# Reviewing a minibinder against ribosomal protein uL5

The target was large ribosomal subunit protein uL5 from Prosthecochloris aestuarii.

Target sequence: MTKKDEKGSNLDIPVSRLAESYKEKVVPALMERFQYKNIMMVPKLTKISINIGVGEAASEPKLLETAMQELAQITGQKPQIRKARKAISNFKLREGQPIGCRVTLRKKYMYEFLDRFVTLAVPRIRDFRGLSNTSFDGRGNYTLGIREQIIFPEIDIDKVPRIQGMDISFVTTARTDEEAFALLSELGMPFKKKNN

Starting binder sequence: MSKIEKILKMLDEIAEFLDENPKEGSDVAKELAEKIIEYLEDIKKNGGKFSKEDVEYIKGRLDKVEDEMEEELDEKEKKELKKLIDKIKKILN

Structure prediction before any mutation:
């Protein structure tokens, strides 16, 4: 019962430290910057969705299996298979055929992934000069393309059969891209500096 | 809790439920949406109004609910919930 020592070991990272930072630091900063009337208007991060497209999934199922294994290693969750919504007769692609895989991270797992992503993966991006500040969708959501899964420390480079990219989407309650940018910046996302 | 806060909180609850419980999905989301409609109609009946800014926040949050609906629900479930969302939008205009 009393073994819940907050000073356990150097590997004892506080669970959901970004969730605490959101409540204690991010919300007040956004309230001051945007002068929200009430707390329900302050944008928050809802979920992180990670998608790997595998165009050859139907013809080469092992490629999809590998992508699913890597995504599971990165996120600690079993991916869902993505399936085609419409048949395309020219390409032997039928409705319901596999085209990739996806994981959706929420709450505690979302914040833990974001923390690892920013602190461990992003610094390993080749020629990193800041995250793009133009990849917002006009509705307060952000999508980031990763070219190489090997930036994630959970991936063993020696066992990677091929370089695999992915899309990471940050879904927020923000109404505008400016609000979403401010939210994600306060959460630690290292965007490129603006020229001005 | 103000009127706008209550509505935004209920919309967030719909979105969160759709996101986390797609199998139980549309019935609970429909119940919550119907509660929002009742609340809005009561406000209107008593002469209450929302500012343009408040309406824009509500509509923005409704767009987020529609995004979750499109991602999580099948076509039949989407059709039913969409009717309720459209009614909410209509009351706000």
């Amino acid at each position: 019962m009393t073994k819940k020592d907050e000073k356990g070991s150097n590997l004892d990272i506080p669970v959901s430290r970004l969730a605490e930072s959101y409540k204690e630091k991010v919300v007040p900063a956004l309230m001051e910057r945007f002068q929200y009337k009430n707390i329900m208007m302050v944008p928050k991060l809802t979920k992180i969705s990670i998608n790997i497209g595998v165009g050859e999934a139907a013809s080469e199922p092992k490629l999809l299996e590998t992508a699913m294994q890597e995504l599971a290693q990165i996120t600690g969750q079993k991916p869902q298979i993505r399936k085609a919504r419409k048949a395309i007769s020219n390409f032997k692609l039928r409705e319901g055929q596999p085209i990739g895989c996806r994981v959706t991270l929420r709450k505690k797992y979302m914040y833990e992934f974001l923390d690892r992503f920013v602190t461990l993966a992003v610094p390993r991006i080749r020629d990193f000069r800041g995250l793009s500040n133009t990849s917002f969708d006009g509705r307060g959501n952000y999508t980031l393309g990763i070219r190489e899964q090997i930036i994630f420390p959970e991936i063993d480079i020696d066992k990677v059969p091929r370089i695999q990219g992915m899309d990471i989407s940050f879904v927020t309650t923000a109404r505008t891209d400016e609000e979403a940018f401010a939210l994600l910046s306060e959460l630690g996302m290292p965007f490129k500096k603006k020229n001005n | 809790m103000s009127k706008i806060e209550k509505i935004l909180k209920m919309l967030d609850e719909i979105a969160e439920f759709l996101d986390e419980n797609p199998k139980e999905g549309s019935d609970v989301a429909k119940e919550l949406a119907e509660k929002i409609i009742e609340y809005l109609e009561d406000i209107k009946k008593n002469g209450g109004k929302f500012s343009k800014e408040d309406v824009e926040y509500i509509k923005g949050r409704l767009d987020k609910v529609e995004d979750e609906m499109e991602e999580e629900l099948d076509e039949k479930e989407k059709k039913e919930l969409k009717k309720l969302i459209d009614k909410i939008k209509k009351i706000l205009n």

All structures and binding outcomes here were computed predictions, and none was measured.

## Helix 3 and the target's loops

Design 1 introduced p.Ser2Tyr, p.Glu56Tyr and p.Lys64Phe into the starting binder, the initial parent, and predicted binding was greatly reduced. In the parent's helix 3, Lys64 hydrogen-bonded to the backbone of target Arg139, Thr172 and Ala174, while Glu56 formed a salt bridge with target Arg175. Binder Ser2, in a loop, only grazed target Asn38. A phenylalanine side chain cannot donate hydrogen bonds, which suggested one cause, but the new complex could not be modelled reliably.

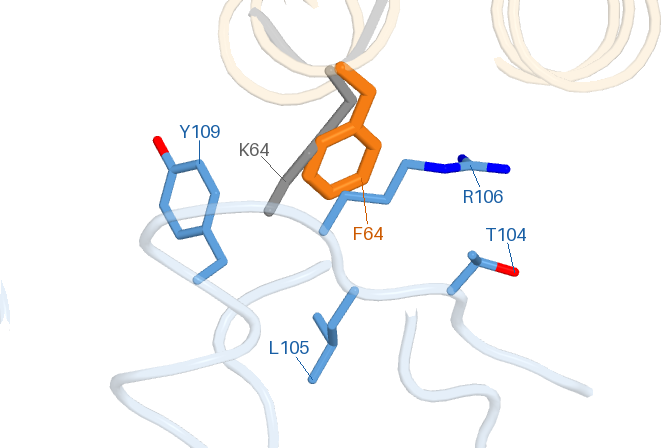
The p.Lys64Phe site, with the old binder laid onto the new pose, the old side chain gray, the new one orange, and target Thr104, Leu105, Arg106 and Tyr109 blue. Throughout, dashed lines are the polar contacts of just the one model drawn; only those that persist from model to model count as bonds in the text.

Design 2 combined p.Lys9Phe, p.Tyr57Ile and p.Lys64Gln and was predicted to impair binding severely. No dependable pose emerged. Binder Lys9, in helix 1, had only brushed target Met40, whereas Tyr57 in helix 3 had rested against target Tyr36, Met41 and Arg175. Isoleucine lacks that flat aromatic face, and glutamine lacks the charge and reach that suit lysine to a cluster of backbone oxygens. Either loss could have mattered.

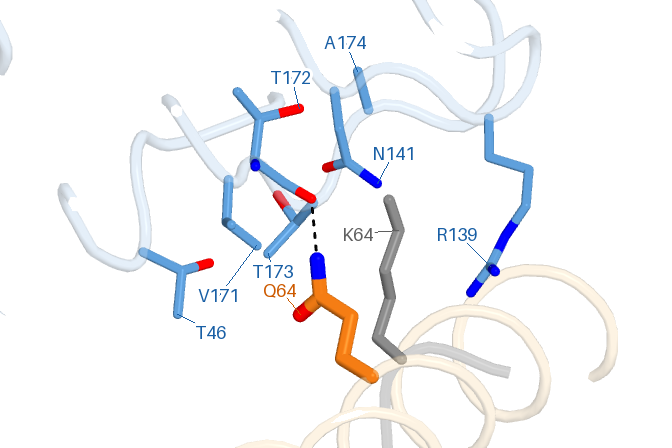
The p.Lys64Gln replacement near target Arg139, Asn141, Thr172, Thr173 and Ala174.

## Around target Arg106 and Arg175

With p.Glu5Ser, p.Asp19Gln and p.Glu56Asp in design 3, predicted binding was essentially unchanged. Binder Ser5 kept contact with target Met40 and hydrogen-bonded to target Asn38. Further along helix 1, Gln19 gave up salt bridges to target Lys47 and Arg106 but lay against both and hydrogen-bonded to the arginine. The binder's shorter Asp56 scarcely reached target Arg175. Either the lost salt bridges were dispensable or the new contacts offset them. The parent was retained.

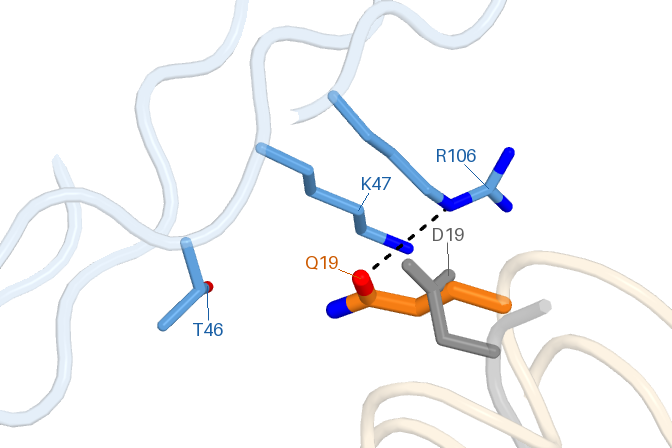
The p.Asp19Gln replacement beside target Thr46, Lys47 and Arg106.

Design 4 carried p.Asp19Ala, p.Gly60Ser and p.Asp63Glu, which together were predicted to improve binding. Binder Ala19 lost both of the aspartate's salt bridges but still touched target Arg106. In helix 3, Ser60 met target Arg175 where glycine had made no steady contact, and Glu63 turned a marginal contact with target Arg139 into a salt bridge. Glutamate's extra methylene plausibly supplied the reach, although no replacement was tested alone. This design became the parent.

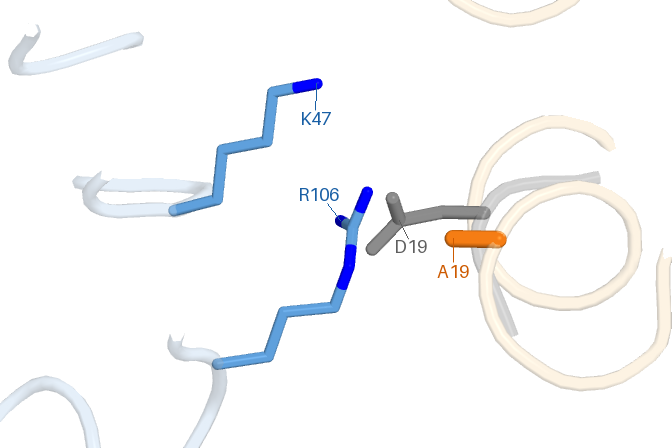
The p.Asp19Ala replacement beside target Lys47 and Arg106.

## The target's methionine patch and basic surface

Design 5, comprising p.Glu5Leu, p.Asp12Met and p.Tyr57Gln, was predicted to be strongly deleterious. In the parent, Glu5 lay against target Asn38 and Met40, and Asp12 paired with target Lys44. The replacements removed both acids, along with the ring that covered target Tyr36 and Met41. Lost charge pairing and aromatic packing were both plausible causes, but there was no trustworthy pose to inspect.

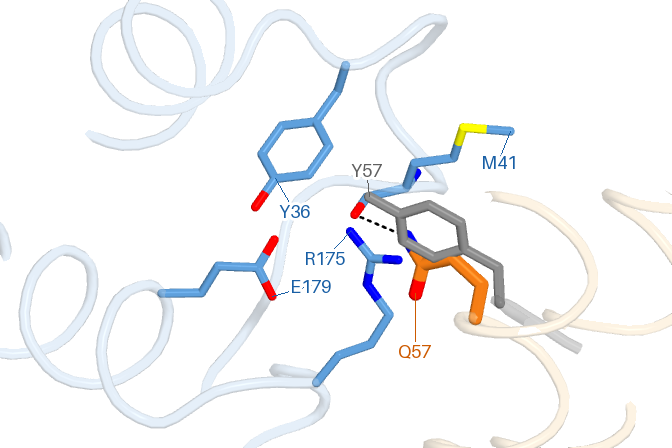
The p.Tyr57Gln replacement among target Tyr36, Met41, Arg175 and Glu179.

In design 6, p.Ile4Leu, p.Glu20Trp and p.Glu71Tyr were together predicted to be neutral. Binder Leu4 settled against target Met41, and Trp20 exchanged a salt bridge with target Lys107 for packing. Binder Tyr71 likewise traded salt bridges for packing on target Lys47 and Arg102, adding hydrogen bonds to target Ser49, Thr104 and Arg102. Some packing elsewhere disappeared, including that of binder Tyr57 on target Tyr36. Rings can lie along lysine and arginine side chains, and gains may have balanced losses. The parent stayed.

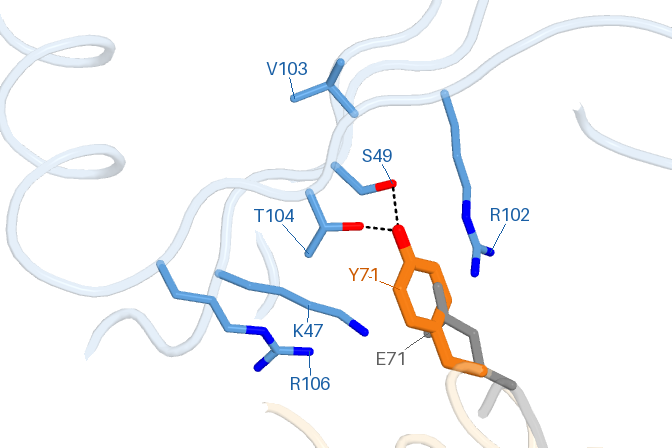
The p.Glu71Tyr replacement with target Lys47, Ser49, Arg102 and Thr104.

Design 7 made the replacements p.Ile43Val, p.Tyr57Phe and p.Glu63Asp, and predicted binding was reduced. Binder position 43, in helix 2, had no steady target contact before or after, and Phe57 kept all of the tyrosine's packing partners. Binder Asp63 made a backbone hydrogen bond to target Arg139 in place of the salt bridge, and the pairing of binder Glu20 with target Lys107 also vanished. The shorter acid at 63 was a reasonable suspect, consistent with design 4.

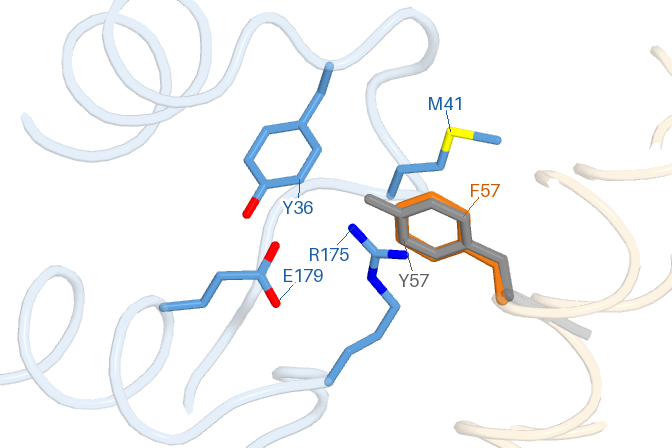
The p.Tyr57Phe replacement among target Tyr36, Met41, Arg175 and Glu179.

Design 8 turned acids into amides through p.Asp67Gln, p.Glu68Gln and p.Glu72Gln, and predicted binding fell sharply. On helix 3, position 67 lost its salt bridge to target Arg139. Position 68 lost those to target Lys47 and Arg106, though it hydrogen-bonded to the lysine, and position 72 remained peripheral. Since glutamine preserves polarity, this basic surface appeared to need negative charge.

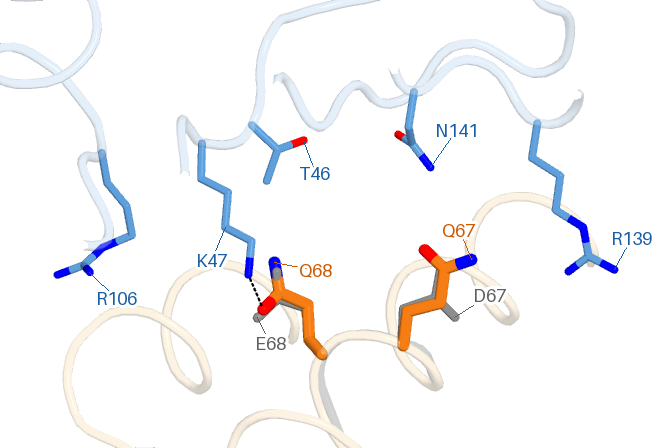
The p.Glu68Gln and p.Asp67Gln replacements with target Lys47, Arg106, Arg139 and Asn141.

## The target's Lys37 and Thr173 loops

Design 9 brought together p.Glu5Tyr, p.Asp54Trp and p.Lys64Gln and was predicted to impair binding greatly. The binder could not be placed with confidence. Its Asp54 had paired with target Lys37, and its Glu5 had touched target Asn38 and Met40, so bulky rings may have fitted poorly. As in design 2, however, the lysine that bonded to the target's backbone was also gone.

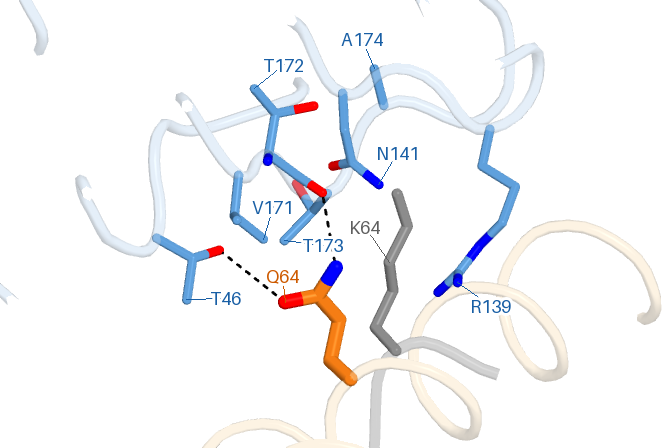
The p.Lys64Gln replacement with target Arg139, Asn141 and Val171 through Ala174.

For design 10, with p.Ile4Val, p.Asp54Glu and p.Tyr57Phe, predicted binding was slightly improved. Binder Val4 nestled against target Met41, which isoleucine had only grazed, while Glu54 gave up the salt bridge to target Lys37. Binder Phe57 again covered target Tyr36, Met41 and Arg175. The tyrosine hydroxyl therefore seemed unnecessary, and its loss an unlikely explanation for design 7. All three replacements passed into the new parent.

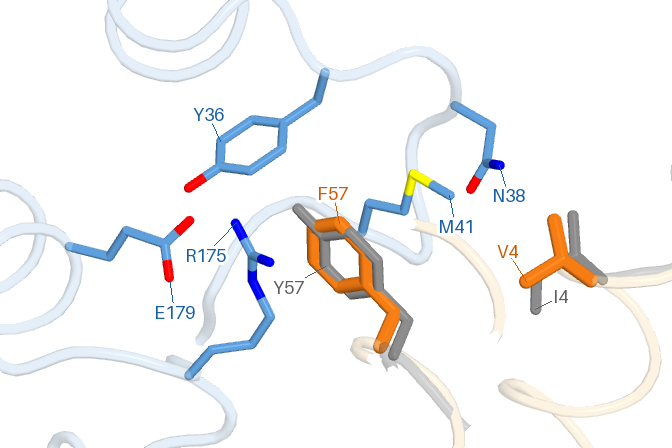
The p.Tyr57Phe and p.Ile4Val replacements with target Tyr36, Asn38, Met41 and Arg175.

Design 11 contained p.Glu20Lys, p.Arg61Ala and p.Lys64Leu, a set predicted to be highly deleterious. It yielded no reliable pose. Binder Arg61 had hydrogen-bonded to the backbone of target Met40 and, like binder Lys64, leaned on target Thr173. Alanine and leucine side chains cannot bond to backbone oxygens, and binder Lys20 put a positive charge where an acid had paired with target Lys107. Each could have contributed.

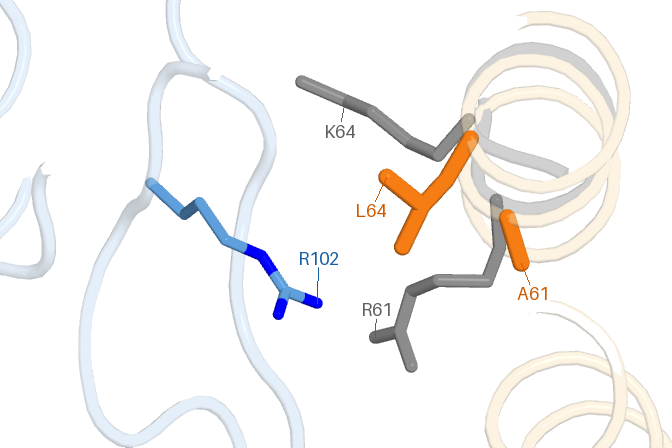
The p.Lys64Leu and p.Arg61Ala sites with target Arg102, the old binder superposed on the new pose.

## Behind the binding face

Design 12 introduced p.Leu18Ile, p.Ala33Leu and p.Lys78Ala and was predicted to be slightly beneficial. These binder positions, in helices 1, 2 and 4 respectively, made no steady target contact in either form, so the contacts did not explain the gain. The design was carried forward as the parent.

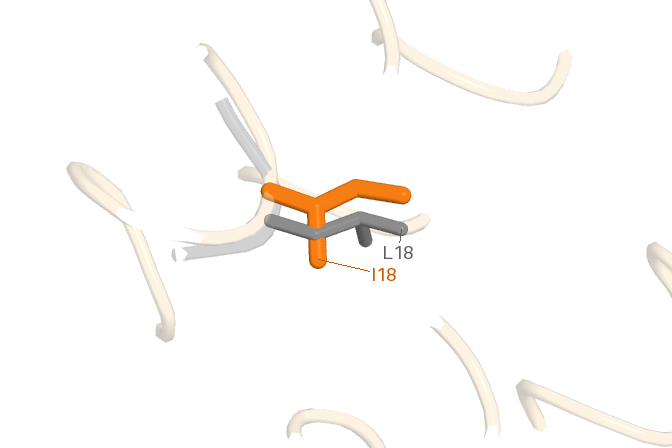
The p.Leu18Ile replacement, with no target residue near enough to draw.

## Along helices 1 and 3

After p.Leu8Asp, p.Glu63Trp and p.Asp67Gln in design 13, predicted binding was much reduced. Binder Asp8 still touched target Met40 and gained a salt bridge to target Lys44. However, binder Trp63 merely lay against target Arg139 and Gln67 lost steady contact, removing both salt bridges to that arginine. This echoed designs 7 and 8, although placing a charge against the target's nonpolar Met40 may also have been costly.

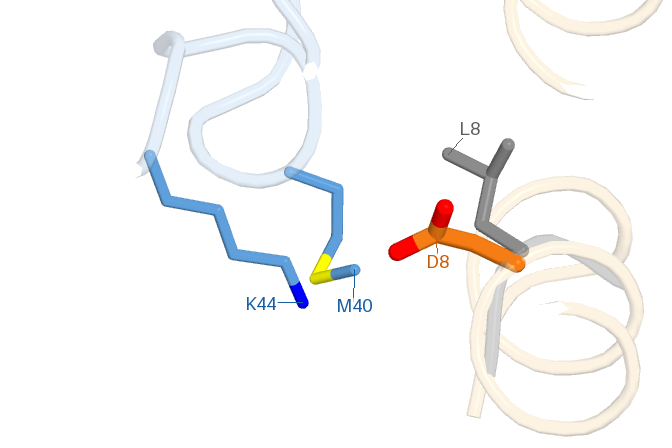
The p.Leu8Asp site with target Met40 and Lys44, the old binder superposed on the new pose.

Design 14 combined p.Asp12Glu, p.Ser60Glu and p.Glu71Trp and was predicted to impair binding severely. In the parent, Asp12 paired with target Lys44, Ser60 touched target Arg175, and Glu71 bridged target Lys47 and Arg102. Every new side chain was larger, so crowding was possible, but no credible pose was available to confirm it. Design 6 had tolerated tyrosine at binder position 71, which argued against a general ban on rings there.

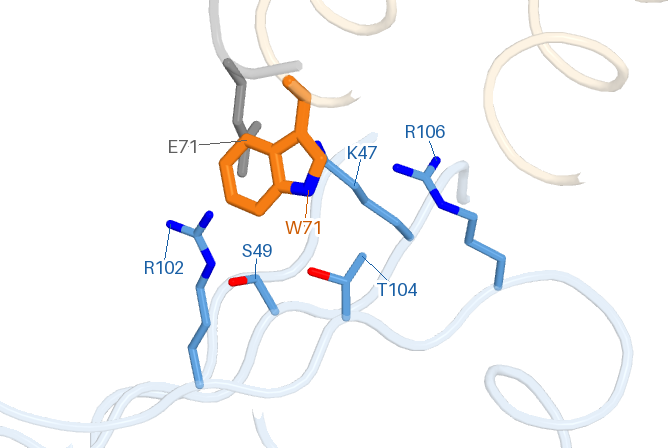
The p.Glu71Trp replacement with target Lys47, Ser49, Arg102, Thr104 and Arg106.

With p.Glu16Trp, p.Glu20Trp and p.Phe57Gln, design 15 showed greatly reduced predicted binding. Its placement on the target was uncertain. Both helix 1 acids that had paired with target Lys107 were gone, as was the ring at binder position 57. Because Trp20 had been tolerated in design 6, suspicion fell more on Gln57, shared with design 5, or on losing both acids together.

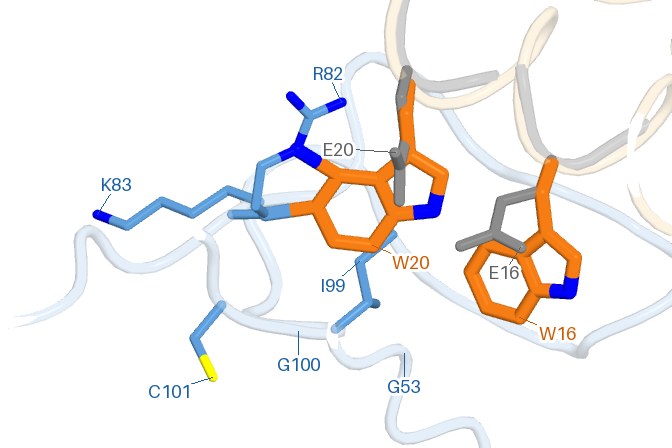
The p.Glu20Trp and p.Glu16Trp sites with target Arg82, Lys83, Ile99 and Cys101, the old binder superposed on the new pose.

## The whole interface

Design 12 was the best overall, with a confidently modelled interface and predicted binding far better than at the start. It accumulated p.Ile4Val, p.Leu18Ile, p.Asp19Ala, p.Ala33Leu, p.Asp54Glu, p.Tyr57Phe, p.Gly60Ser, p.Asp63Glu and p.Lys78Ala.

Final binder sequence: MSKVEKILKMLDEIAEFIAENPKEGSDVAKELLEKIIEYLEDIKKNGGKFSKEEVEFIKSRLEKVEDEMEEELDEKEAKELKKLIDKIKKILN

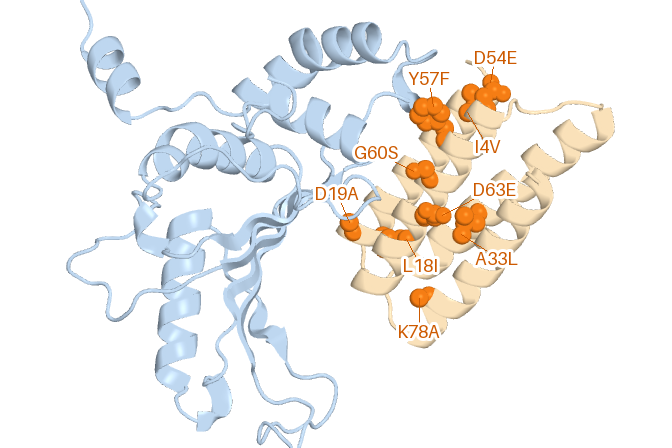
The final complex, with the target pale blue, the binder pale orange and side chains that differ from the start as orange spheres.

The predictions favored a helix 3 with lysine at 64, bonding to the backbone of target Arg139, Thr172 and Ala174, and phenylalanine or tyrosine at 57, against target Tyr36, Met41 and Arg175. Every design lacking either feature was predicted to bind far worse, though each carried other replacements too. Binder Arg61 added a bond to the backbone of target Met40, while nonpolar Val4 and Leu8 covered target Met41 and Met40.

Around these, the predictions favored acids facing the target's basic residues: binder Glu63 and Asp67 at Arg139, Glu68 at Lys47 and Arg106, and, less certainly, Asp12 at Lys44 and Glu16 at Lys107. Small side chains suited binder positions 19 and 60, while 20 and 71 tolerated tryptophan and tyrosine, respectively, without net gain. The changes to avoid, on these predictions, were replacing binder Lys64, removing the ring at 57, shortening Glu63 and neutralizing several helix 3 acids at once.